How can a small helical protein grip a surface that mixes charged side chains with oily ones? Covering either a charge or a hydrogen-bonding group costs it its water, and the binder must offer something in return. The site here, made of strands and loops, belongs to 1-methylthio-D-xylulose 5-phosphate methylsulfurylase from Actinomycetota.

Target sequence: MSTSKYHVTQDEPHRWRNVEELVYKDEDGDATFKDVTRRVLFGEEHQEGMEVRYFEVDAGGHTTLEKHEHTHLVIPIKGKGSCLVGDEVLPLAIHDLVYVPSWAWHQFRAAESEVLGFLCMVKVKRDRPTLPTSEELTQMQSNPEVAAFIRY

Starting binder, 63 residues: SDLTPEERFEEALSLFVRYLGKSAGPAGALLQKTRRKQKAGMSDDEKLEAAEELLDYVSQWQV

Every structure and every change in binding described here is computed, and none has been confirmed by measurement. Each round modifies the template, the best design so far. Substituted residues always belong to the binder, and their contact partners to the target.

## Round 1

Problem: True or false: phenylalanine in place of Leu20, aspartate in place of Leu55 and glutamate in place of Gln62 would together favor binding.

Solution: True, by prediction, and this becomes the template. Leu55 only grazed target Arg128, whereas Asp55 forms a salt bridge with it. Glu62 pairs with Arg126 and hydrogen-bonds to His68 and His70, though it sits near the like-charged Glu66 that glutamine hydrogen-bonded. Phe20 keeps leucine's packing against Tyr24 and Phe33. Charge pairing plausibly helps, but no substitution is isolated.

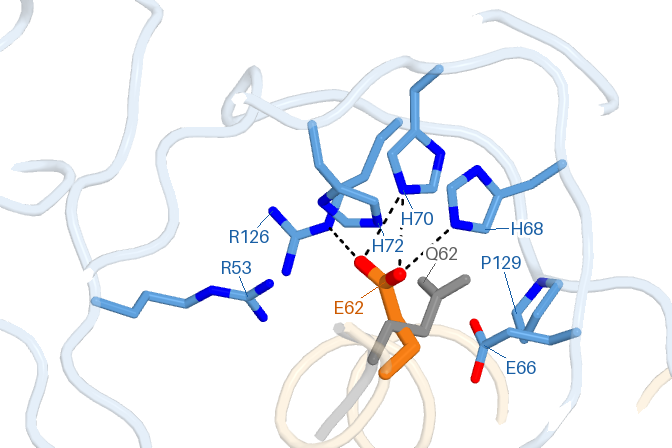
Glutamate in place of Gln62 near target Glu66, His68, His70 and Arg126, with the old side chain gray, the new orange and target residues blue. The close-ups each come from a single predicted structure, whose polar contacts are dashed; the text goes by what most predictions agree on, which may be fewer bonds.

## Round 2

Problem: Is binding lower or higher with glutamine in place of Arg8 and leucine in place of Gln60?

Solution: Predicted binding is higher, and both are carried forward. Arg8 faced the like charge of target Arg128; Gln8 hydrogen-bonds to it instead. Leu60 gives up a side-chain hydrogen bond to Arg38 but adds nonpolar contact with Leu22. Either relieved repulsion or added packing could be responsible.

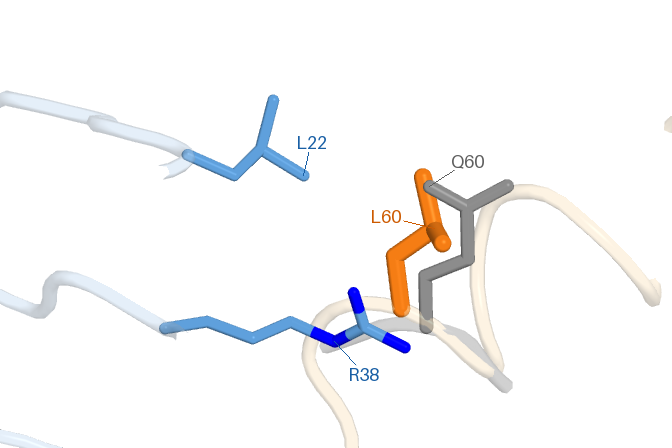
Leucine in place of Gln60, with target Leu22 and Arg38.

## Round 3

Problem: Indicate whether glutamine in place of Ser1, Leu60 and Glu62, with phenylalanine in place of Trp61, raises, lowers or preserves binding.

Solution: It sharply lowers predicted binding; the template stays. Trp61 spreads across target Leu22, Val23, Tyr24, Phe33, Val36 and Arg38, while the smaller ring reaches only Tyr24. Gln60 lets go of Leu22, and Gln62 forfeits salt bridges to Arg53 and Arg126. Position 1 makes no lasting contact either way.

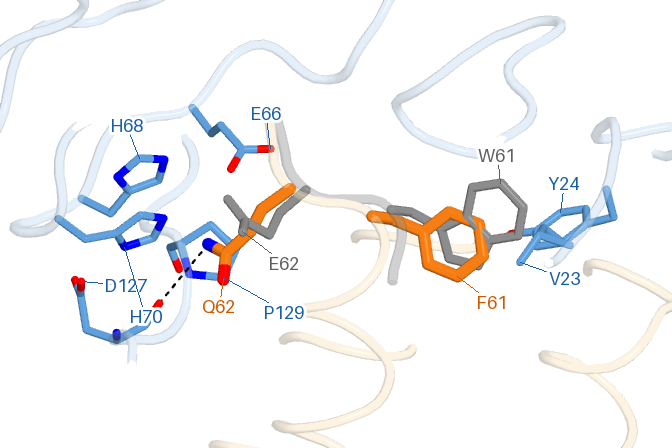
Glutamine in place of Glu62 and phenylalanine in place of Trp61, with target Val23, Tyr24, His70 and Asp127.

## Round 4

Problem: Consider proline in place of Gln8, isoleucine in place of Tyr19, tyrosine in place of Phe20 and arginine in place of Lys22. Do they raise, lower or preserve binding?

Solution: They lower it greatly in the prediction, which yields no reliable placement. Causes are therefore conjecture: proline may disturb the first helix, and isoleucine cannot reproduce Tyr19's hydrogen bonds to target Thr64 and Glu66.

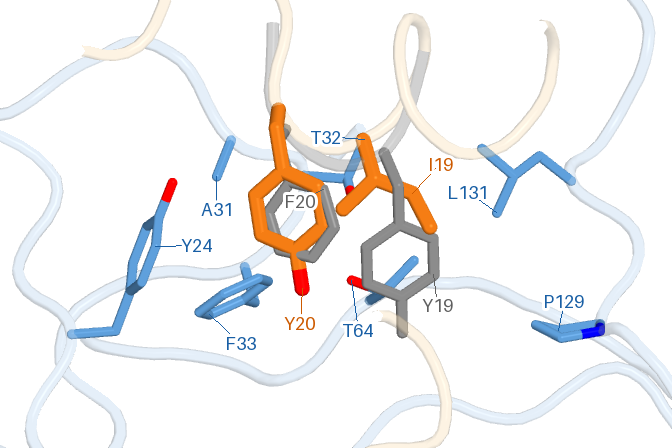
Isoleucine in place of Tyr19 and tyrosine in place of Phe20, overlaid on the template's pose, with target Tyr24, Phe33 and Thr64.

## Round 5

Problem: True or false: valine in place of Arg18 and glutamine in place of Glu62 would favor binding.

Solution: False; they are predicted to disfavor it. Val18 still touches target Leu131 but loses arginine's hydrogen bond to the Pro132 backbone. Gln62 regains a hydrogen bond to Glu66 while surrendering its salt bridges and histidine contacts, apparently a poor exchange, although valine may share the blame.

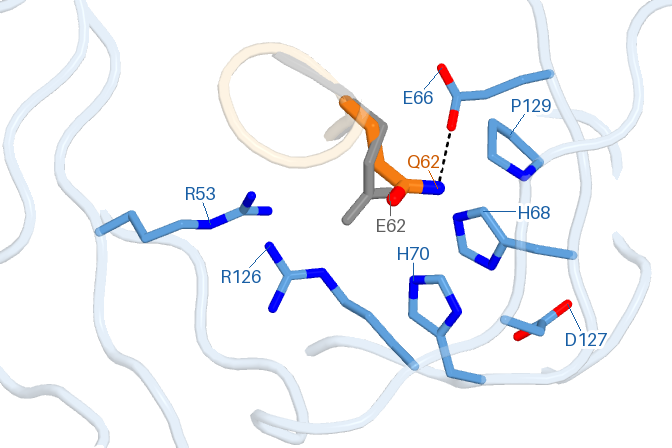
Glutamine in place of Glu62, with target Arg53, Glu66, His68, His70 and Arg126.

## Round 6

Problem: Is binding lower or higher with glycine in place of Ala12, tyrosine in place of Arg18 and isoleucine in place of both Phe20 and Leu60?

Solution: Much lower, as computed, and the complex cannot be modelled with confidence. Glycine may loosen the first helix, while beta-branched isoleucines may fit poorly where Phe20 meets target Tyr24 and Phe33 and Leu60 meets Leu22.

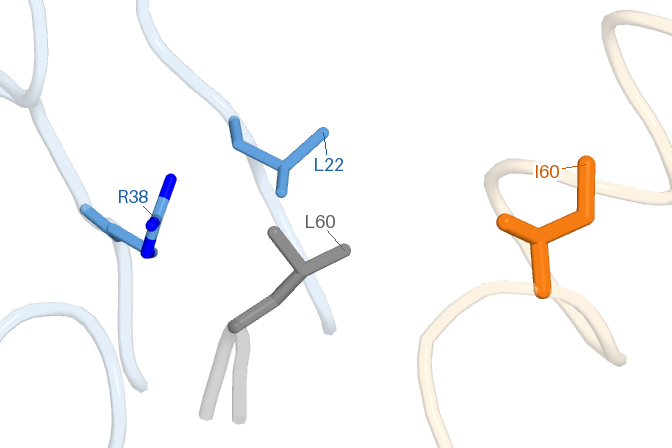
Isoleucine in place of Leu60, overlaid on the template's pose, with target Leu22 and Arg38.

## Round 7

Problem: Indicate whether tyrosine in place of Leu15 and Glu62, tryptophan in place of Tyr19 and valine in place of Trp61 raise, lower or preserve binding.

Solution: They lower predicted binding substantially. Tyr15 gains a hydrogen bond to the target's Pro129 backbone but leaves Leu131. Trp19 loses the hydrogen bonds to Thr64 and Glu66, Val61 retains only Tyr24 and Phe33, and Tyr62 makes no salt bridges. Added rings seem unable to repay these losses.

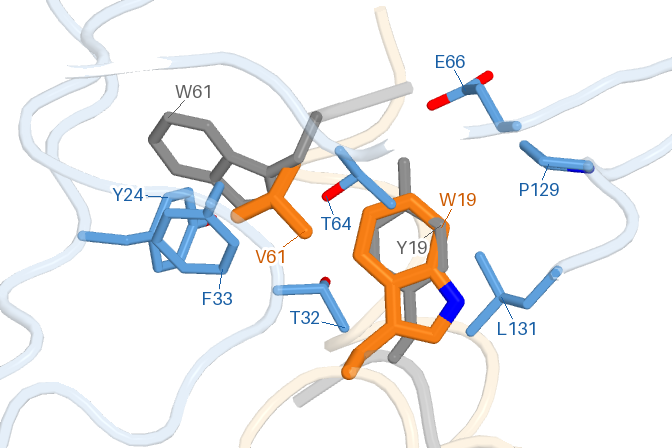
Tryptophan in place of Tyr19 and valine in place of Trp61, with target Tyr24, Phe33, Thr64 and Glu66.

## Round 8

Problem: Consider arginine in place of Glu11, phenylalanine in place of Tyr19 and leucine in place of Ala24. What happens to binding?

Solution: It is predicted to fall. Arg11 abandons the salt bridge to target Arg128. Phe19 packs much as tyrosine does but, lacking the hydroxyl, cannot hydrogen-bond to Thr64 or Glu66. Leu24 merely brushes Asp28. Either polar loss could explain the decline.

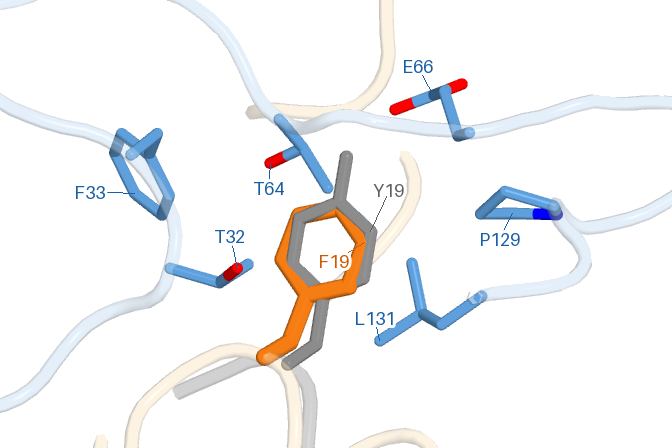
Phenylalanine in place of Tyr19, with target Phe33, Thr64, Glu66 and Leu131.

## Round 9

Problem: True or false: arginine in place of Lys22 and histidine in place of Val63 would favor binding.

Solution: False; predicted binding drops steeply. Arg22 preserves the backbone hydrogen bond to target Asp30, so suspicion falls on the binder's last residue. Val63 nestles among Phe55, Thr63, Phe108 and Phe118. Histidine loses Phe55, Phe118 and the backbone hydrogen bond to His106, suggesting that a polar ring suits this oily pocket badly.

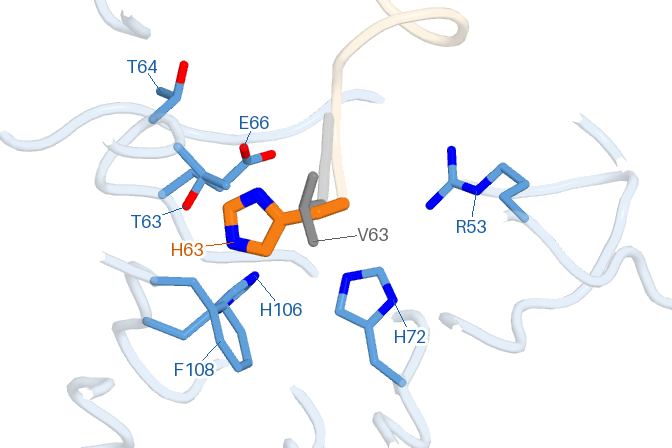
Histidine in place of Val63, with target Thr63, His72, His106 and Phe108.

## Round 10

Problem: Is binding lower or higher with alanine in place of Val58, phenylalanine in place of Trp61 and tyrosine in place of Glu62?

Solution: Far lower, in the prediction. Ala58 no longer reaches target Pro129. Phe61 holds Leu22, Tyr24 and Arg38 but misses Val23, Phe33 and Val36. Tyr62 rests against Pro129 at the expense of glutamate's salt bridges. Packing and charge pairing are lost together, so their shares are unknown.

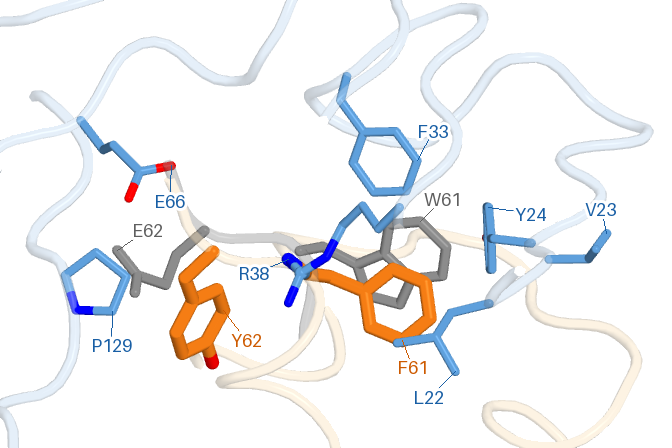
Phenylalanine in place of Trp61 and tyrosine in place of Glu62, with target Leu22, Tyr24, Phe33 and Pro129.

## Round 11

Problem: Indicate whether glutamate in place of Leu15, threonine in place of Gly21, aspartate in place of Ser59 and leucine in place of Val63 raise, lower or preserve binding.

Solution: They lower computed binding severely, leaving no trustworthy arrangement. Glu15 would bring charge against the target's nonpolar Pro129 and Leu131, and Leu63 might crowd valine's pocket. Both explanations remain guesses.

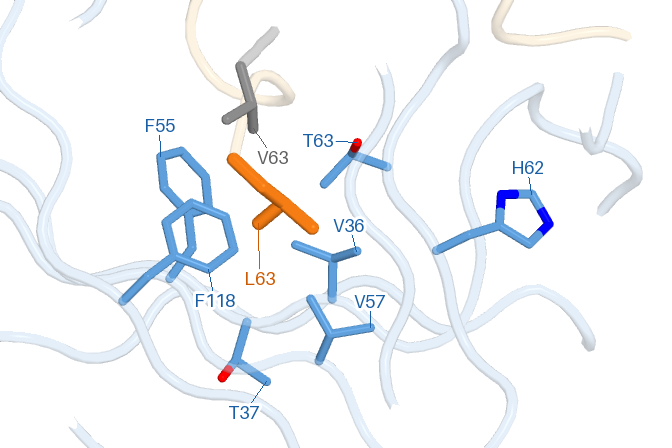
Leucine in place of Val63, overlaid on the template's pose, with target Phe55, Thr63 and Phe118.

## Round 12

Problem: Consider aspartate in place of Gln8, alanine in place of Ser14, tyrosine in place of Phe16 and lysine in place of Ala29. Do they raise, lower or preserve binding?

Solution: They raise predicted binding, and all enter the template. Asp8 turns a hydrogen bond with target Arg128 into a salt bridge, joining the binder's Glu11 and Asp55 around that positive charge. This is the likeliest cause, although the other positions, which make no persistent target contact, could act through the fold.

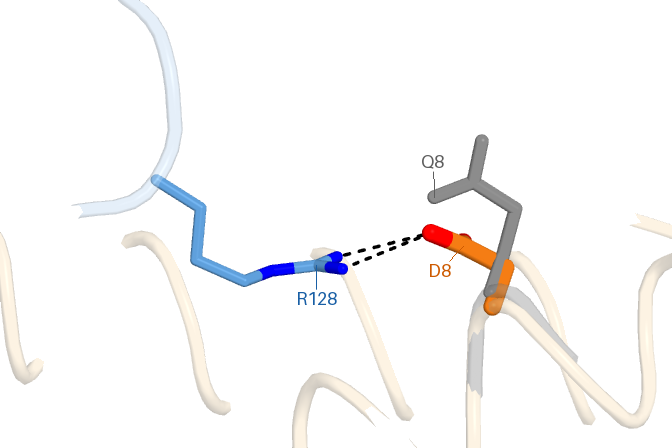
Aspartate in place of Gln8, with target Arg128.

## Round 13

Problem: True or false: glutamine in place of Asp55 and phenylalanine in place of Val58 would favor binding.

Solution: False; they are predicted to disfavor it strongly. Gln55 reduces the salt bridge with target Arg128 to a neutral hydrogen bond, and Phe58 leans on Arg128 instead of Pro129. The binder's Tyr19 also loses its bond to Thr64, hinting at a wider disturbance.

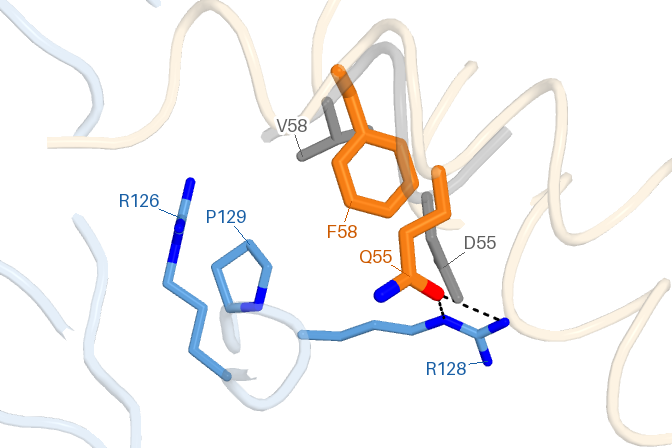
Glutamine in place of Asp55 and phenylalanine in place of Val58, with target Arg126, Arg128 and Pro129.

## Round 14

Problem: Is binding lower or higher with tryptophan in place of Phe20, proline in place of Asp55 and aspartate in place of Glu62?

Solution: Predicted binding is much lower, with no dependable docked structure. Proline removes a charged partner for target Arg128 and may kink the third helix. Aspartate may fall short of Arg126, and tryptophan may crowd Tyr24 and Phe33.

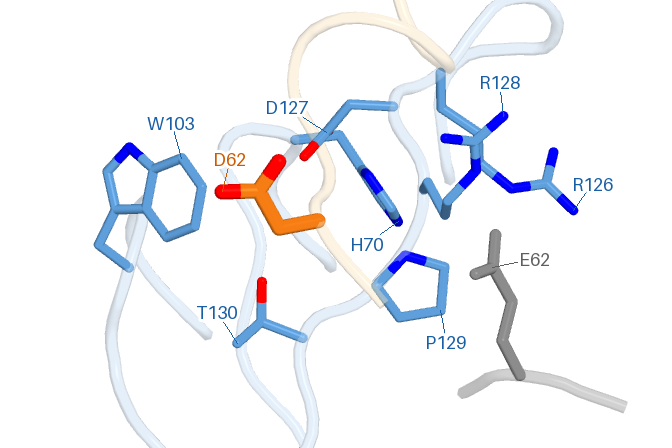
Aspartate in place of Glu62, overlaid on the template's pose, with target His70, Arg126 and Pro129.

## Round 15

Problem: Indicate whether glutamate in place of Lys22 and arginine in place of Tyr57 raise, lower or preserve binding.

Solution: They lower predicted binding markedly, and the binder's position becomes uncertain. The old contacts explain little: Lys22 bonds to target Asp30 through backbone, and Tyr57 hardly meets Tyr24. Glutamate might be repelled by the target's acidic loop.

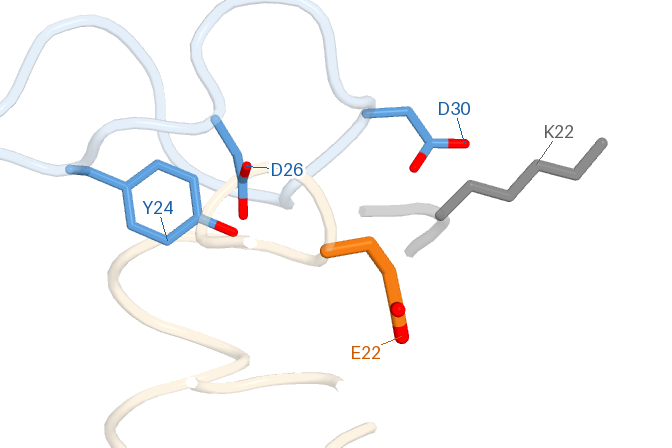
Glutamate in place of Lys22, overlaid on the template's pose, with target Tyr24, Asp26 and Asp30.

## Round 16

Problem: Consider arginine in place of Asp8, serine in place of Pro26, leucine in place of Asp55 and isoleucine in place of Val63. What happens to binding?

Solution: It is predicted to decrease. Ile63 keeps valine's pocket contacts, and Ser26 adds packing on target Tyr24 and hydrogen bonds to the Lys25 backbone. However, Arg8 and Leu55 both give up salt bridges to Arg128, which probably outweighs those gains.

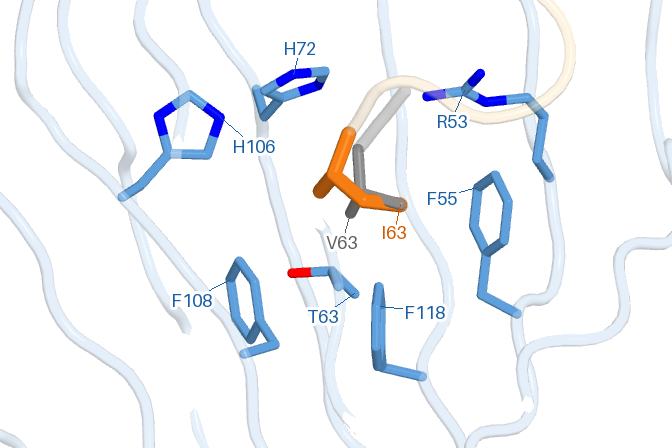
Isoleucine in place of Val63, with target Phe55, Thr63, Phe108 and Phe118.

## What the target wants

The round 12 template is the best overall, with a confidently modelled interface and predicted binding far better than the start's.

Final sequence: SDLTPEEDFEEALALYVRYFGKSAGPAGKLLQKTRRKQKAGMSDDEKLEAAEELDDYVSLWEV

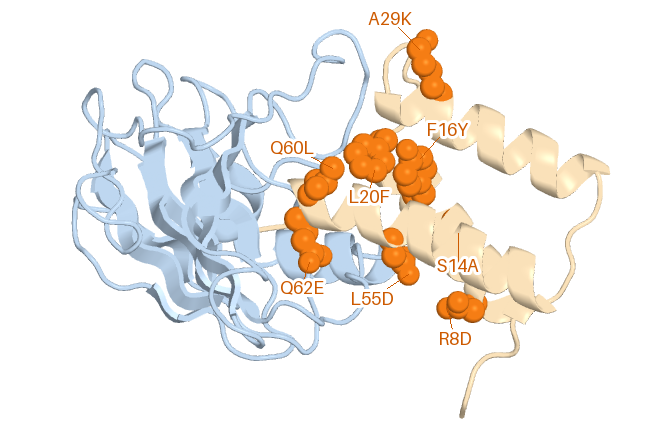
The final complex, with the target pale blue, the binder pale orange and side chains that differ from the start as orange spheres.

The predictions favor acidic side chains at binder positions 8, 11 and 55 around target Arg128, and glutamate at 62 beside Arg126. They favor binder Tyr19, whose ring packs while its hydroxyl bonds to target Thr64 and Glu66, and Arg18 reaching the target's Pro132 backbone.

The favored nonpolar contacts are binder Leu15 and Val58 against target Pro129, Phe20 against Tyr24 and Phe33, Leu60 against Leu22, broad Trp61 across Leu22 to Tyr24, Phe33 and Val36, and compact Val63 in the phenylalanine pocket.

Because substitutions came in groups, individual preferences remain inferences. With that caution, the predictions argue against positive charge facing target Arg128, neutralizing the binder's acids, shrinking Trp61, removing Tyr19's hydroxyl, placing a polar ring at 63, and introducing proline or glycine into the contacting helices.